# Editing a nanobody against a DUF424 family protein

The target is a DUF424 family protein from the DPANN group.

Target sequence: MVAVADKELIGKKFKFRNTDFFVNPRFYKGRSASEKEIIVLLKSAVSMNLVGAKSVACGKSSGAISDENILMISKKVPHAQAIVMQI

Starting nanobody, numbered sequentially along the chain: QVQLVQSGGGLVQAGGSLRLSCAASVRLSFNYLVGWYRQAPGKQRELVADIISETRIEYADSGKGRFTISRDNAKNTVYLQMNRLKPEDTAVYYCHAEHANRLPDDAWGQGTQVTVSS

Predicted structure:
């Protein structure tokens, strides 16, 4: 599992479908990384959980995320998840 | 509403080993952080070890090098292997689970007493 969130979103919560969506700091908190570094990590990931426009864009660039994987949890904040299966 | 049921624990001599187990009522996906905490009499509950992801495992200094946390997704169970136990490891041990994207819902096991005699 690779968990990536846009830095400004960590620890925030959003109202989504009468429930709270939480960007849990224990999952997403880590060192800052460039978009290039994140894309490399995501290309080798078995699974991923991405929050925010920059993080989801990295997922799309890695080839693991397509539009049907993306759920908008607010007007400007996407969430995407994938499990990368290998044959 | 994750229910966590613990087993293991008990009385052991210093230098001994114990393995604690924690079974979940629902399948814990990789979106779940799992961990072990302990509380000695008169002290606050403290982190012992957690698994944040397959590659992110944290240990408190008190048990580092002696304790190993592991996770068996097929059995839906979390383990804490405790080696070279010391009397200061005496406490009630609790397992805990958190979701990456849900507010914490206080998913705690019932507690398991570990007593280490000198």
């Amino acid at each position: 599992m690779v968990a990536v969130a846009d830095k400004e979103l960590i620890g925030k919560k959003f109202k989504f479908r009468n429930t709270d969506f939480f960007v849990n700091p224990r999952f997403y908190k880590g060192r800052s990384a460039s978009e290039k570094e994140i894309i490399v990590l995501l290309k080798s990931a078995v699974s991923m959980n991405l929050v925010g426009a920059k993080s989801v864009a990295c997922g799309k660039s890695s080839g693991a995320i397509s539009d049907e994987n993306i759920l908008m949890i607010s007007k400007k904040v996407p969430h995407a998840q994938a499990i990368v299966m290998q044959i | 509403q994750v229910q966590l049921v613990q087993s293991g624990g008990g009385l052991v001599q210093a230098g001994g080993s114990l393995r604690l187990s924690c079974a979940a009522s629902v399948r814990l996906s990789f979106n779940y952080l799992v961990g072990w905490y302990r509380q000695a009499p008169g002290k606050q509950r403290e982190l012992v070890a957690d698994i944040i992801s397959e590659t992110r495992i944290e240990y408190a200094d008190s048990g580092k090098g002696r304790f190993t946390i592991s996770r068996d997704n097929a059995k839906n169970t979390v383990y804490l292997q405790m080696n070279r136990l010391k009397p200061e490891d005496t406490a009630v041990y609790y397992c805990h689970a958190e979701h990456a994207n849900r507010l914490p819902d206080d998913a705690w096991g019932q507690g398991t007493q570990v007593t280490v005699s000198s």

All structures and binding outcomes here are computer predictions, not measurements.

## Mutant 1

This mutant combined Ile52Gly and Glu54Gly in CDR2 with Asn101Val and Leu103Glu in CDR3. Ile52 had rested against target Phe27, Glu54 against target Met1, and Leu103 against target Asp20 and Phe22. Asn101 had hydrogen-bonded to the target's Tyr28, Asn49 and Phe22 backbone.

With these edits present, the nanobody's predicted hold loosened sharply, and the starting design stayed ahead. No reliable complex emerged. Valine cannot make side-chain hydrogen bonds and glutamate might repel target Asp20, but no single edit could be blamed.

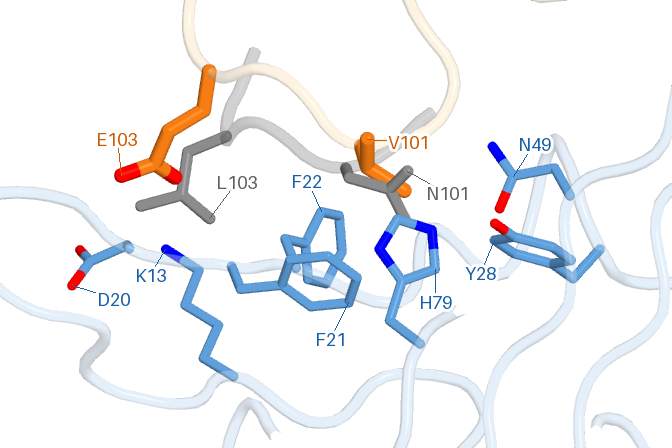
Asn101Val and Leu103Glu near target Asp20, Phe22, Tyr28 and Asn49, with old side chains gray, new ones orange and target residues blue. In every panel, a dashed line is a polar contact in that particular model; the text follows the consensus of the predictions, so the two can differ.

## Mutant 2

Phe30Ser and Leu33Ile changed CDR1, where Phe30 had touched target Met1 and Leu33 had touched target Arg26.

The model judged the pair beneficial, making this the best design so far. Ser30 still met Met1, while Ile33 reached target Phe27 as well as Arg26. That extra hydrophobic contact may have helped, although the nanobody's framework Tyr37 lost its hydrogen bond to Arg26.

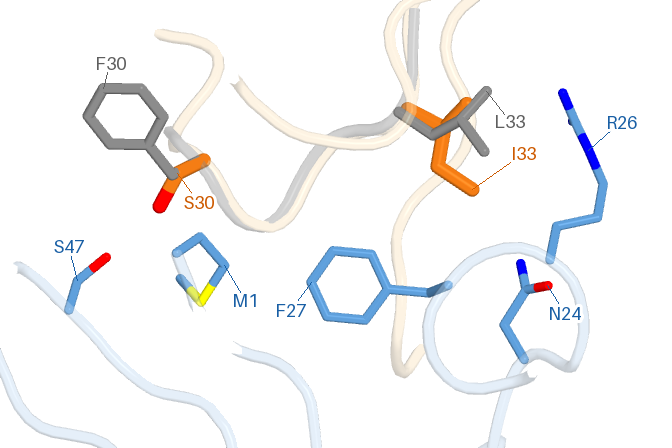
Phe30Ser and Leu33Ile beside target Met1, Arg26 and Phe27.

## Mutant 3

Asn101Gly and Arg102Ile altered neighbors in CDR3. Asn101 had lain against target Phe21 amid its hydrogen bonds, whereas Arg102 had only grazed target Asp20 and Phe22.

For this pair, the model expected binding to fall steeply, and both edits were dropped. It could not place the nanobody with confidence. Losing the asparagine side chain was the likelier cause, since the arginine had made so little contact.

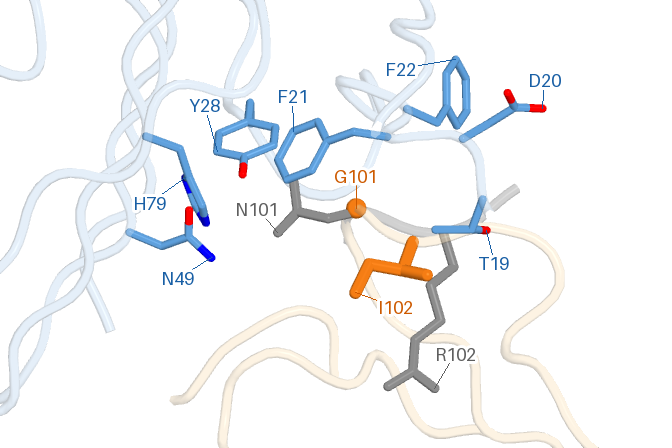
Asn101Gly and Arg102Ile with target Asp20, Phe21, Phe22, Tyr28 and Asn49.

## Mutant 4

Thr55Gly changed a CDR2 residue with no lasting hold on the target, and Arg102Tyr replaced the lightly engaged CDR3 arginine.

The predicted verdict was an impaired binder, so neither edit was kept. Tyr102 settled against target Phe21, and Leu103 gained backbone hydrogen bonds to target Thr19 and Asp20. However, Ala100 lost its backbone bond to target Asn24, and Pro104 left target Phe22. Either this CDR3 shift or a floppier CDR2 could have been responsible.

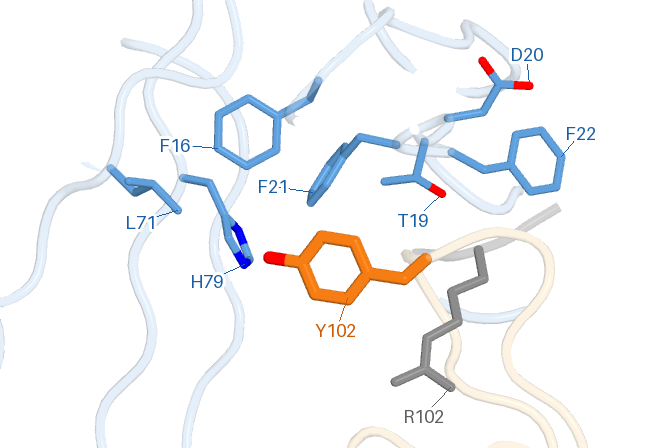
Arg102Tyr near target Thr19, Asp20, Phe21 and Phe22.

## Mutant 5

Asn101Trp and Arg102Gln revisited the hydrogen-bonding asparagine and its peripheral neighbor in CDR3.

When they were introduced, the modelled complex was far weaker, and the mutant was discarded. Gln102 made only glancing contacts. Trp101 touched the target's Phe21, Phe27, Asn49, His79 and Gln81, but the asparagine's side-chain hydrogen bonds vanished, as did those from nanobody Asn31 to target Asn49 and Gln81. Added bulk apparently could not replace a well-matched polar network.

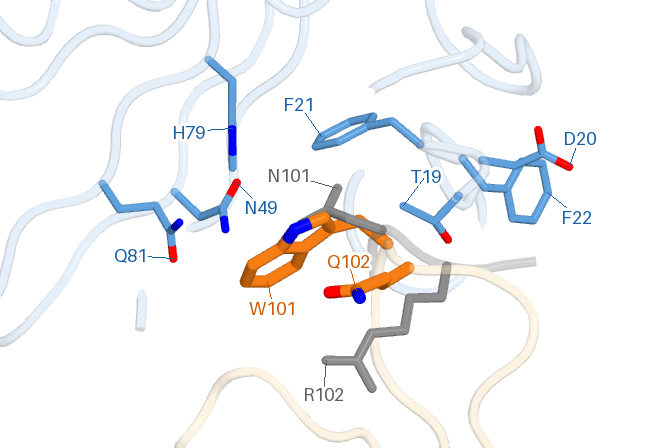
Asn101Trp and Arg102Gln among target Asp20, Phe21, Phe22, Asn49, His79 and Gln81.

## Mutant 6

Ser30Asp, Ile33Leu, Arg56His and Asn101Gln spanned all three loops. Ser30 had touched target Met1, and Ile33 target Arg26 and Phe27. Arg56 had hydrogen-bonded to the target backbone at Phe27 and Lys29, and Asn101 had held its usual network.

Against the target, these edits made for a much worse predicted binder and were rejected. Asp30 gained a bond to target Ser47, but Leu33 lost Phe27 and His56 lost the backbone bonds. Gln101 still reached target Tyr28 and Asn49 but lost the side-chain bond to the Phe22 backbone, perhaps because it was too long.

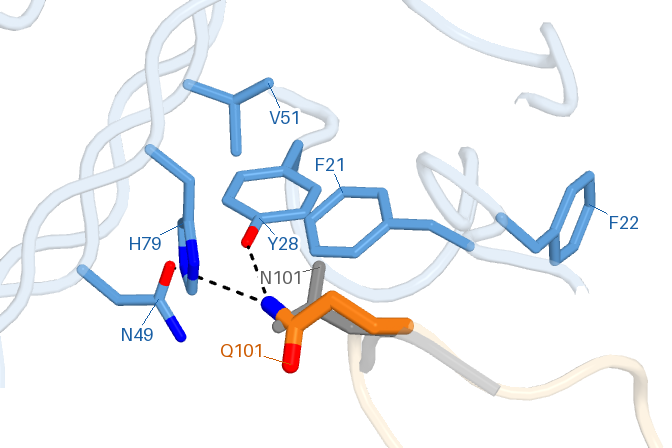
Asn101Gln with target Phe21, Phe22, Tyr28 and Asn49.

## Mutant 7

Leu103Pro and Pro104Ala moved a proline one step earlier in CDR3. Both old residues had touched target Phe22, and Leu103 had also met target Asp20.

With both edits in place, the predicted hold tightened, giving a new best design so far. Pro103 kept the leucine's partners, while Ala104 merely brushed target Thr19. The contacts did not explain the gain, though the relocated proline may have steadied the loop.

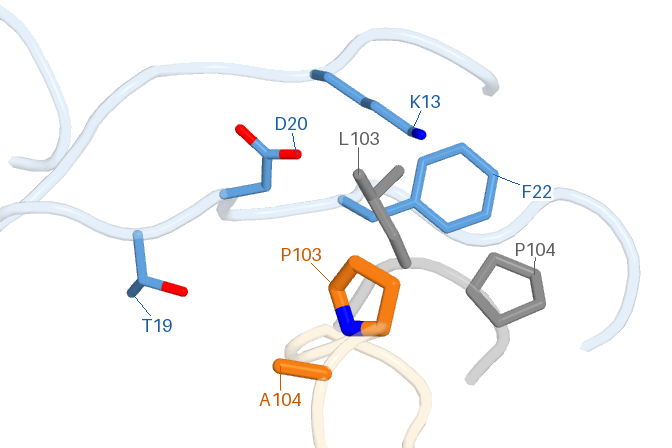
Leu103Pro and Pro104Ala beside target Thr19, Asp20 and Phe22.

## Mutant 8

Ile52Asn and Glu54Phe changed CDR2. Ile52 now only skimmed target Arg26 and Phe27, while Glu54 lay against target Met1 and bonded to its backbone.

The model judged the pair roughly inconsequential, and it was not carried forward. Asn52 bonded to the Arg26 backbone, and Phe54 found no stable partner. Elsewhere in the loop, Ser53 picked up Met1 and Glu58 formed a salt bridge with target Lys29, so gains and losses may have cancelled.

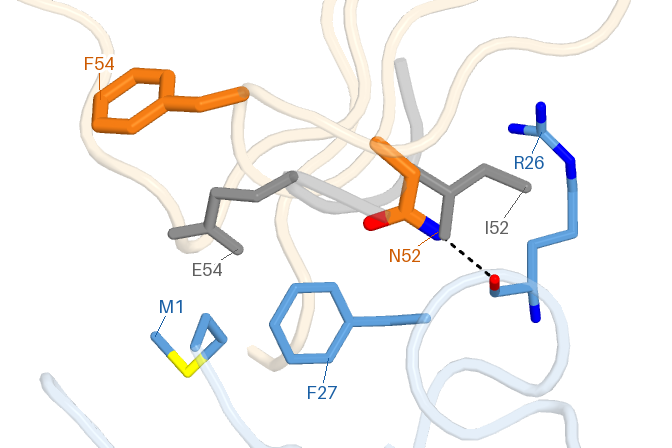
Ile52Asn and Glu54Phe near target Met1, Arg26 and Phe27.

## Mutant 9

Ile33Ser in CDR1 came with Glu98Asp in CDR3. Ile33 had leaned on target Arg26 and Phe27, and Glu98 had made a salt bridge to Arg26 and a hydrogen bond to target Asn24.

For these edits, the model expected binding to hold about level, leaving the best design so far unchanged. Asp98 kept both interactions, and Ser33 hydrogen-bonded to Arg26 while still touching Phe27. Retaining the same partners probably explained the tolerance.

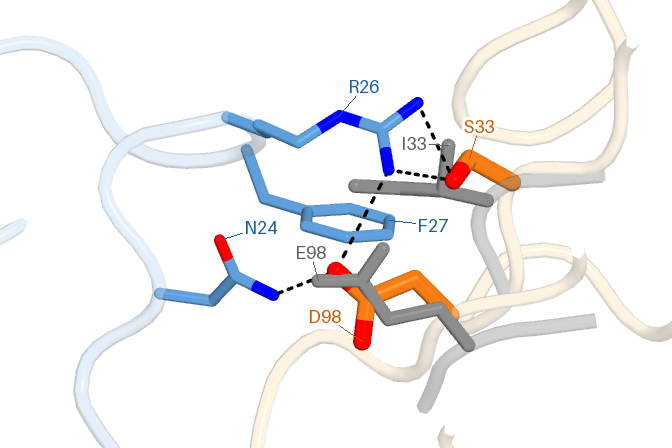
Ile33Ser and Glu98Asp with target Asn24, Arg26 and Phe27.

## Mutant 10

Arg56Phe replaced a CDR2 residue then bonded to the target backbone at Arg26 and Lys29. Asn101Asp put an acid in place of the CDR3 amide that bonded to target Phe22, Tyr28 and Asn49.

The predicted verdict was a badly impaired binder, which was set aside. The model found no dependable binding arrangement. Aspartate matches asparagine in size but cannot donate a side-chain hydrogen bond, which may have mattered. Phenylalanine likewise could not supply the arginine's bonds.

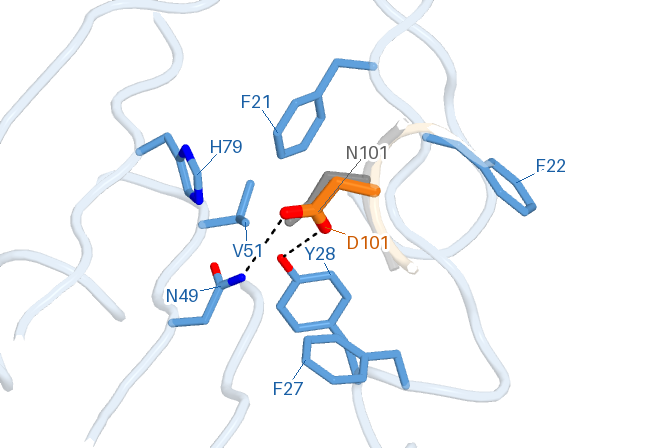
Asn101Asp among target Phe21, Phe22, Tyr28 and Asn49.

## Mutant 11

This mutant carried Ser30Ile, Asn31Lys, Ile52Leu and Pro103Leu. In CDR1, Ser30 had touched target Met1, and Asn31 had hydrogen-bonded to target Asn49 and Gln81. Ile52 had skimmed target Arg26 and Phe27, and Pro103 had covered target Asp20 and Phe22.

Once these were introduced, the computed complex was much weaker, and none was kept. Ile30, Leu52 and Leu103 each retained a partner, but Lys31 lay against Gln81 without either hydrogen bond. Losing those bonds was a plausible cause, as was giving up the proline.

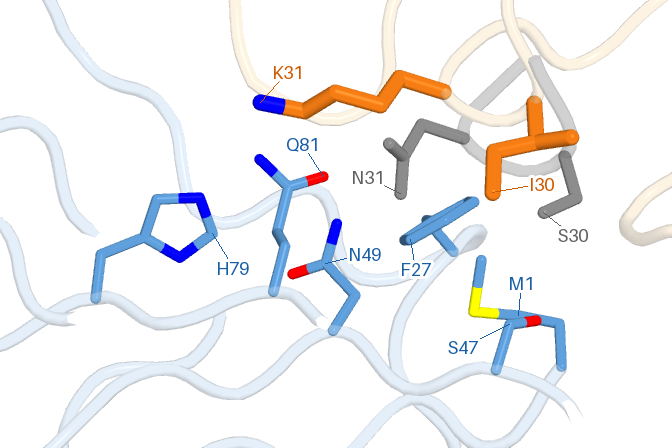
Asn31Lys and Ser30Ile near target Met1, Asn49 and Gln81.

## Mutant 12

Ser53Asp, Arg56Asn and Glu58Asp reworked CDR2, alongside Arg102Tyr in CDR3. Ser53 and Glu58 had lacked consistent partners, Arg56 had bonded to the target backbone at Arg26 and Lys29, and Arg102 had grazed target Asp20.

Together they made for a better predicted binder, which became the best design so far. Asp53 took over the bond to the target's Met1 backbone from Glu54. Asn56 hydrogen-bonded to target Arg26, and Asp58 formed a salt bridge with it as Glu98 lost its own. Tyr102 lay against target Thr19 and Phe21.

A more negative CDR2 probably suited Arg26. The tyrosine had also appeared in the weaker-ranked mutant 4, so its contribution remained uncertain.

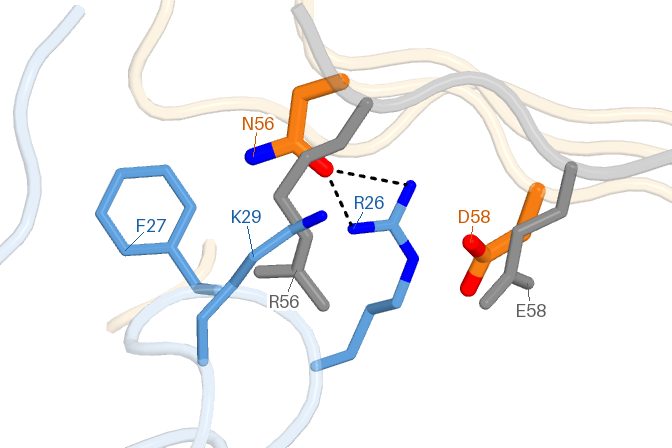
Arg56Asn and Glu58Asp beside target Arg26, Phe27 and Lys29.

## Mutant 13

Asp50Gly and Asn56Asp in CDR2 joined Ala100Pro and Pro103Thr in CDR3. Asp50 had formed a salt bridge with target Arg26, and Asn56 had hydrogen-bonded to it. Ala100 had touched target Phe27, and Pro103 target Phe22.

With these edits present, the predicted hold loosened greatly, and the mutant was dropped. Asp56 gained salt bridges to target Arg26 and Lys29, but Gly50 lost contact altogether, suggesting that an acid's placement mattered. Pro100 and Thr103 kept their aromatic partners, though either could have disturbed the loop.

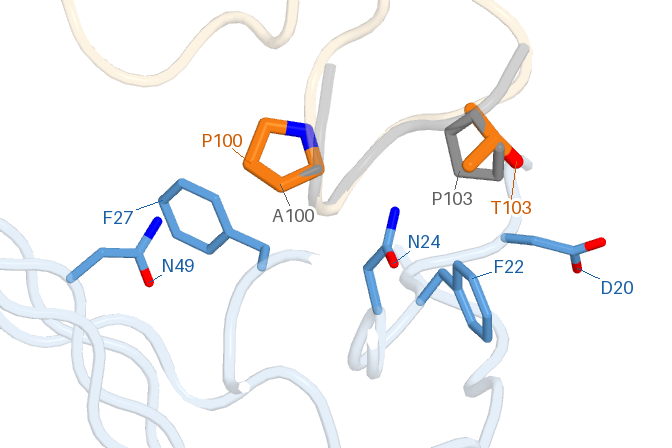
Ala100Pro and Pro103Thr near target Phe22, Asn24 and Phe27.

## Mutant 14

Asp53Phe replaced the CDR2 residue bonded to the target's Met1 backbone, and Ala100Asn enlarged the CDR3 residue facing target Phe27.

The model judged this strongly detrimental, so both edits were discarded. Phe53 touched Met1 without the hydrogen bond, and both new side chains met Phe27. Nanobody Ile33 lost target Arg26 and Phe27, hinting that the larger residues had crowded it out.

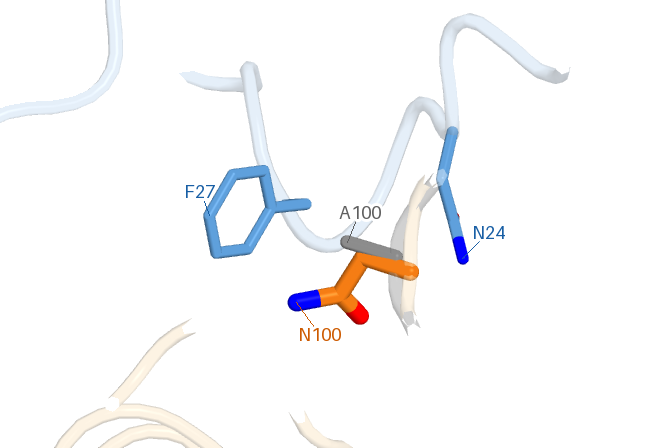
Ala100Asn with target Asn24 and Phe27.

## Mutant 15

Asp50Arg reversed the charge of a CDR2 partner of target Arg26. Asn101Ser shortened the CDR3 side chain bonded to target Phe22, Tyr28 and Asn49.

For this pair, the model expected binding to drop sharply, and neither edit survived. Arg50 placed a positive charge close to Arg26, probably repelling it. Ser101 kept Tyr28 and the backbone pairing with Phe22, but lost the side-chain bonds to Phe22 and Asn49. Either edit could have been costly.

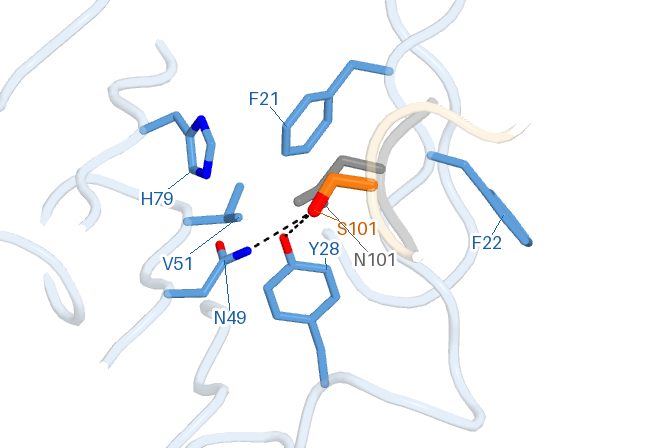
Asn101Ser among target Phe21, Phe22, Tyr28 and Asn49.

## Mutant 16

Ala100Pro and Tyr102Asp flanked Asn101 in CDR3. Ala100 had met target Phe27, and Tyr102 had met target Thr19 and Phe21.

The predicted verdict was a severely impaired binder, and the best design so far stood. No trustworthy complex was modelled. Proline may have constrained the backbone next to Asn101, while aspartate would have brought a negative charge near target Asp20.

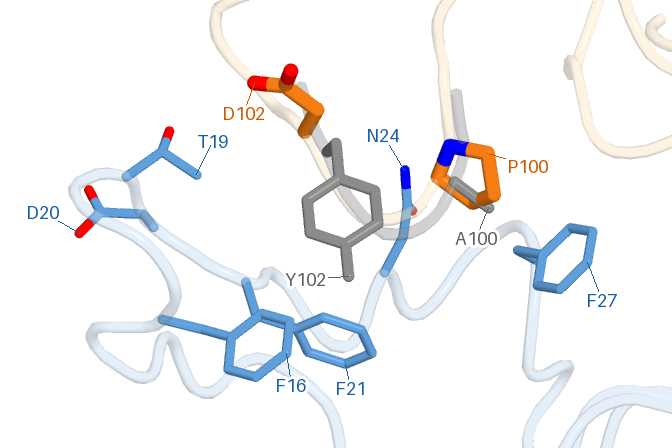
Ala100Pro and Tyr102Asp near target Thr19, Asp20, Phe21 and Phe27.

## Mutant 17

This mutant combined Ser30Asn, Asp53Thr, Asn56Phe and Ala100Val. Ser30 had touched target Met1 and bonded to target Ser47. Asp53 had bonded to the Met1 backbone, Asn56 had bonded to target Arg26, and Ala100 had touched target Phe27.

When these were introduced, the predicted complex was weaker, and they were not kept. The hydrogen bonds at positions 30, 53 and 56 disappeared, although Glu54 regained Met1. Thr53 and Val100 both met Phe27 while Ile33 lost it, again suggesting crowding.

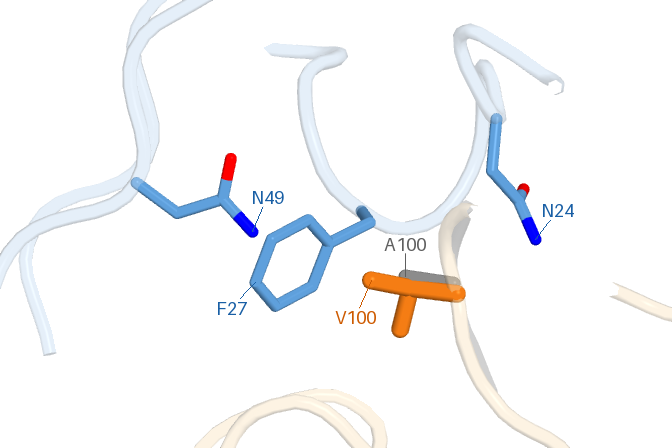
Ala100Val beside target Asn24, Phe27 and Asn49.

## What the predictions favor

The best design overall was mutant 12, which ranked far above the start and had a confidently predicted interface. It carried Phe30Ser, Leu33Ile, Ser53Asp, Arg56Asn, Glu58Asp, Arg102Tyr, Leu103Pro and Pro104Ala.

Final sequence: QVQLVQSGGGLVQAGGSLRLSCAASVRLSSNYIVGWYRQAPGKQRELVADIIDETNIDYADSGKGRFTISRDNAKNTVYLQMNRLKPEDTAVYYCHAEHANYPADDAWGQGTQVTVSS

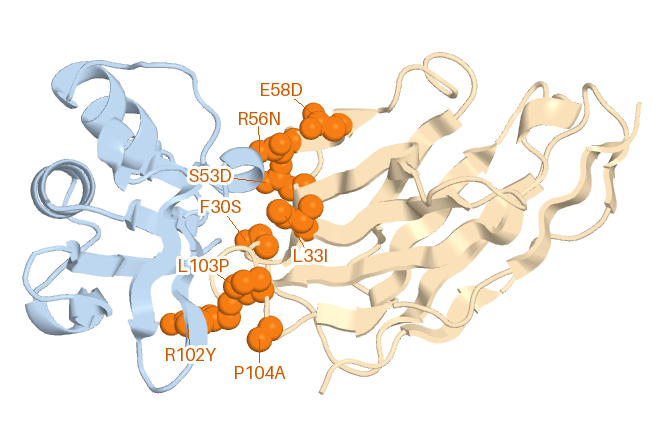
The final complex, with the target pale blue, the nanobody pale orange and side chains that differ from the start as orange spheres.

Edits always came in groups, so preferences at single positions remain inferences. The clearest was for asparagine at nanobody position 101, bonded to the target's Phe22 backbone, Tyr28 and Asn49. Every mutant that replaced it ranked far worse. The predictions also favored Asn31, bonded to target Asn49 and Gln81.

Around the target's helical Arg26, they favored acidic and polar partners: Asp50, Asp58 and Asn56. Neighboring target Phe27 suited Ile33, Ile52 and a small Ala100, although polar residues were tolerated at 33 and 52. Ser30 and Asp53 met target Met1, while Tyr102 and Pro103 covered the target strand at Phe21 and Phe22.

The predictions argued against replacing either Asn31 or Asn101, removing or reversing the charge at 50, enlarging Ala100, or placing acids at 102 or 103 near target Asp20. Overall, they favored a binder that preserved its precise hydrogen bonds, met Arg26 with negative charge and left Phe27 uncrowded.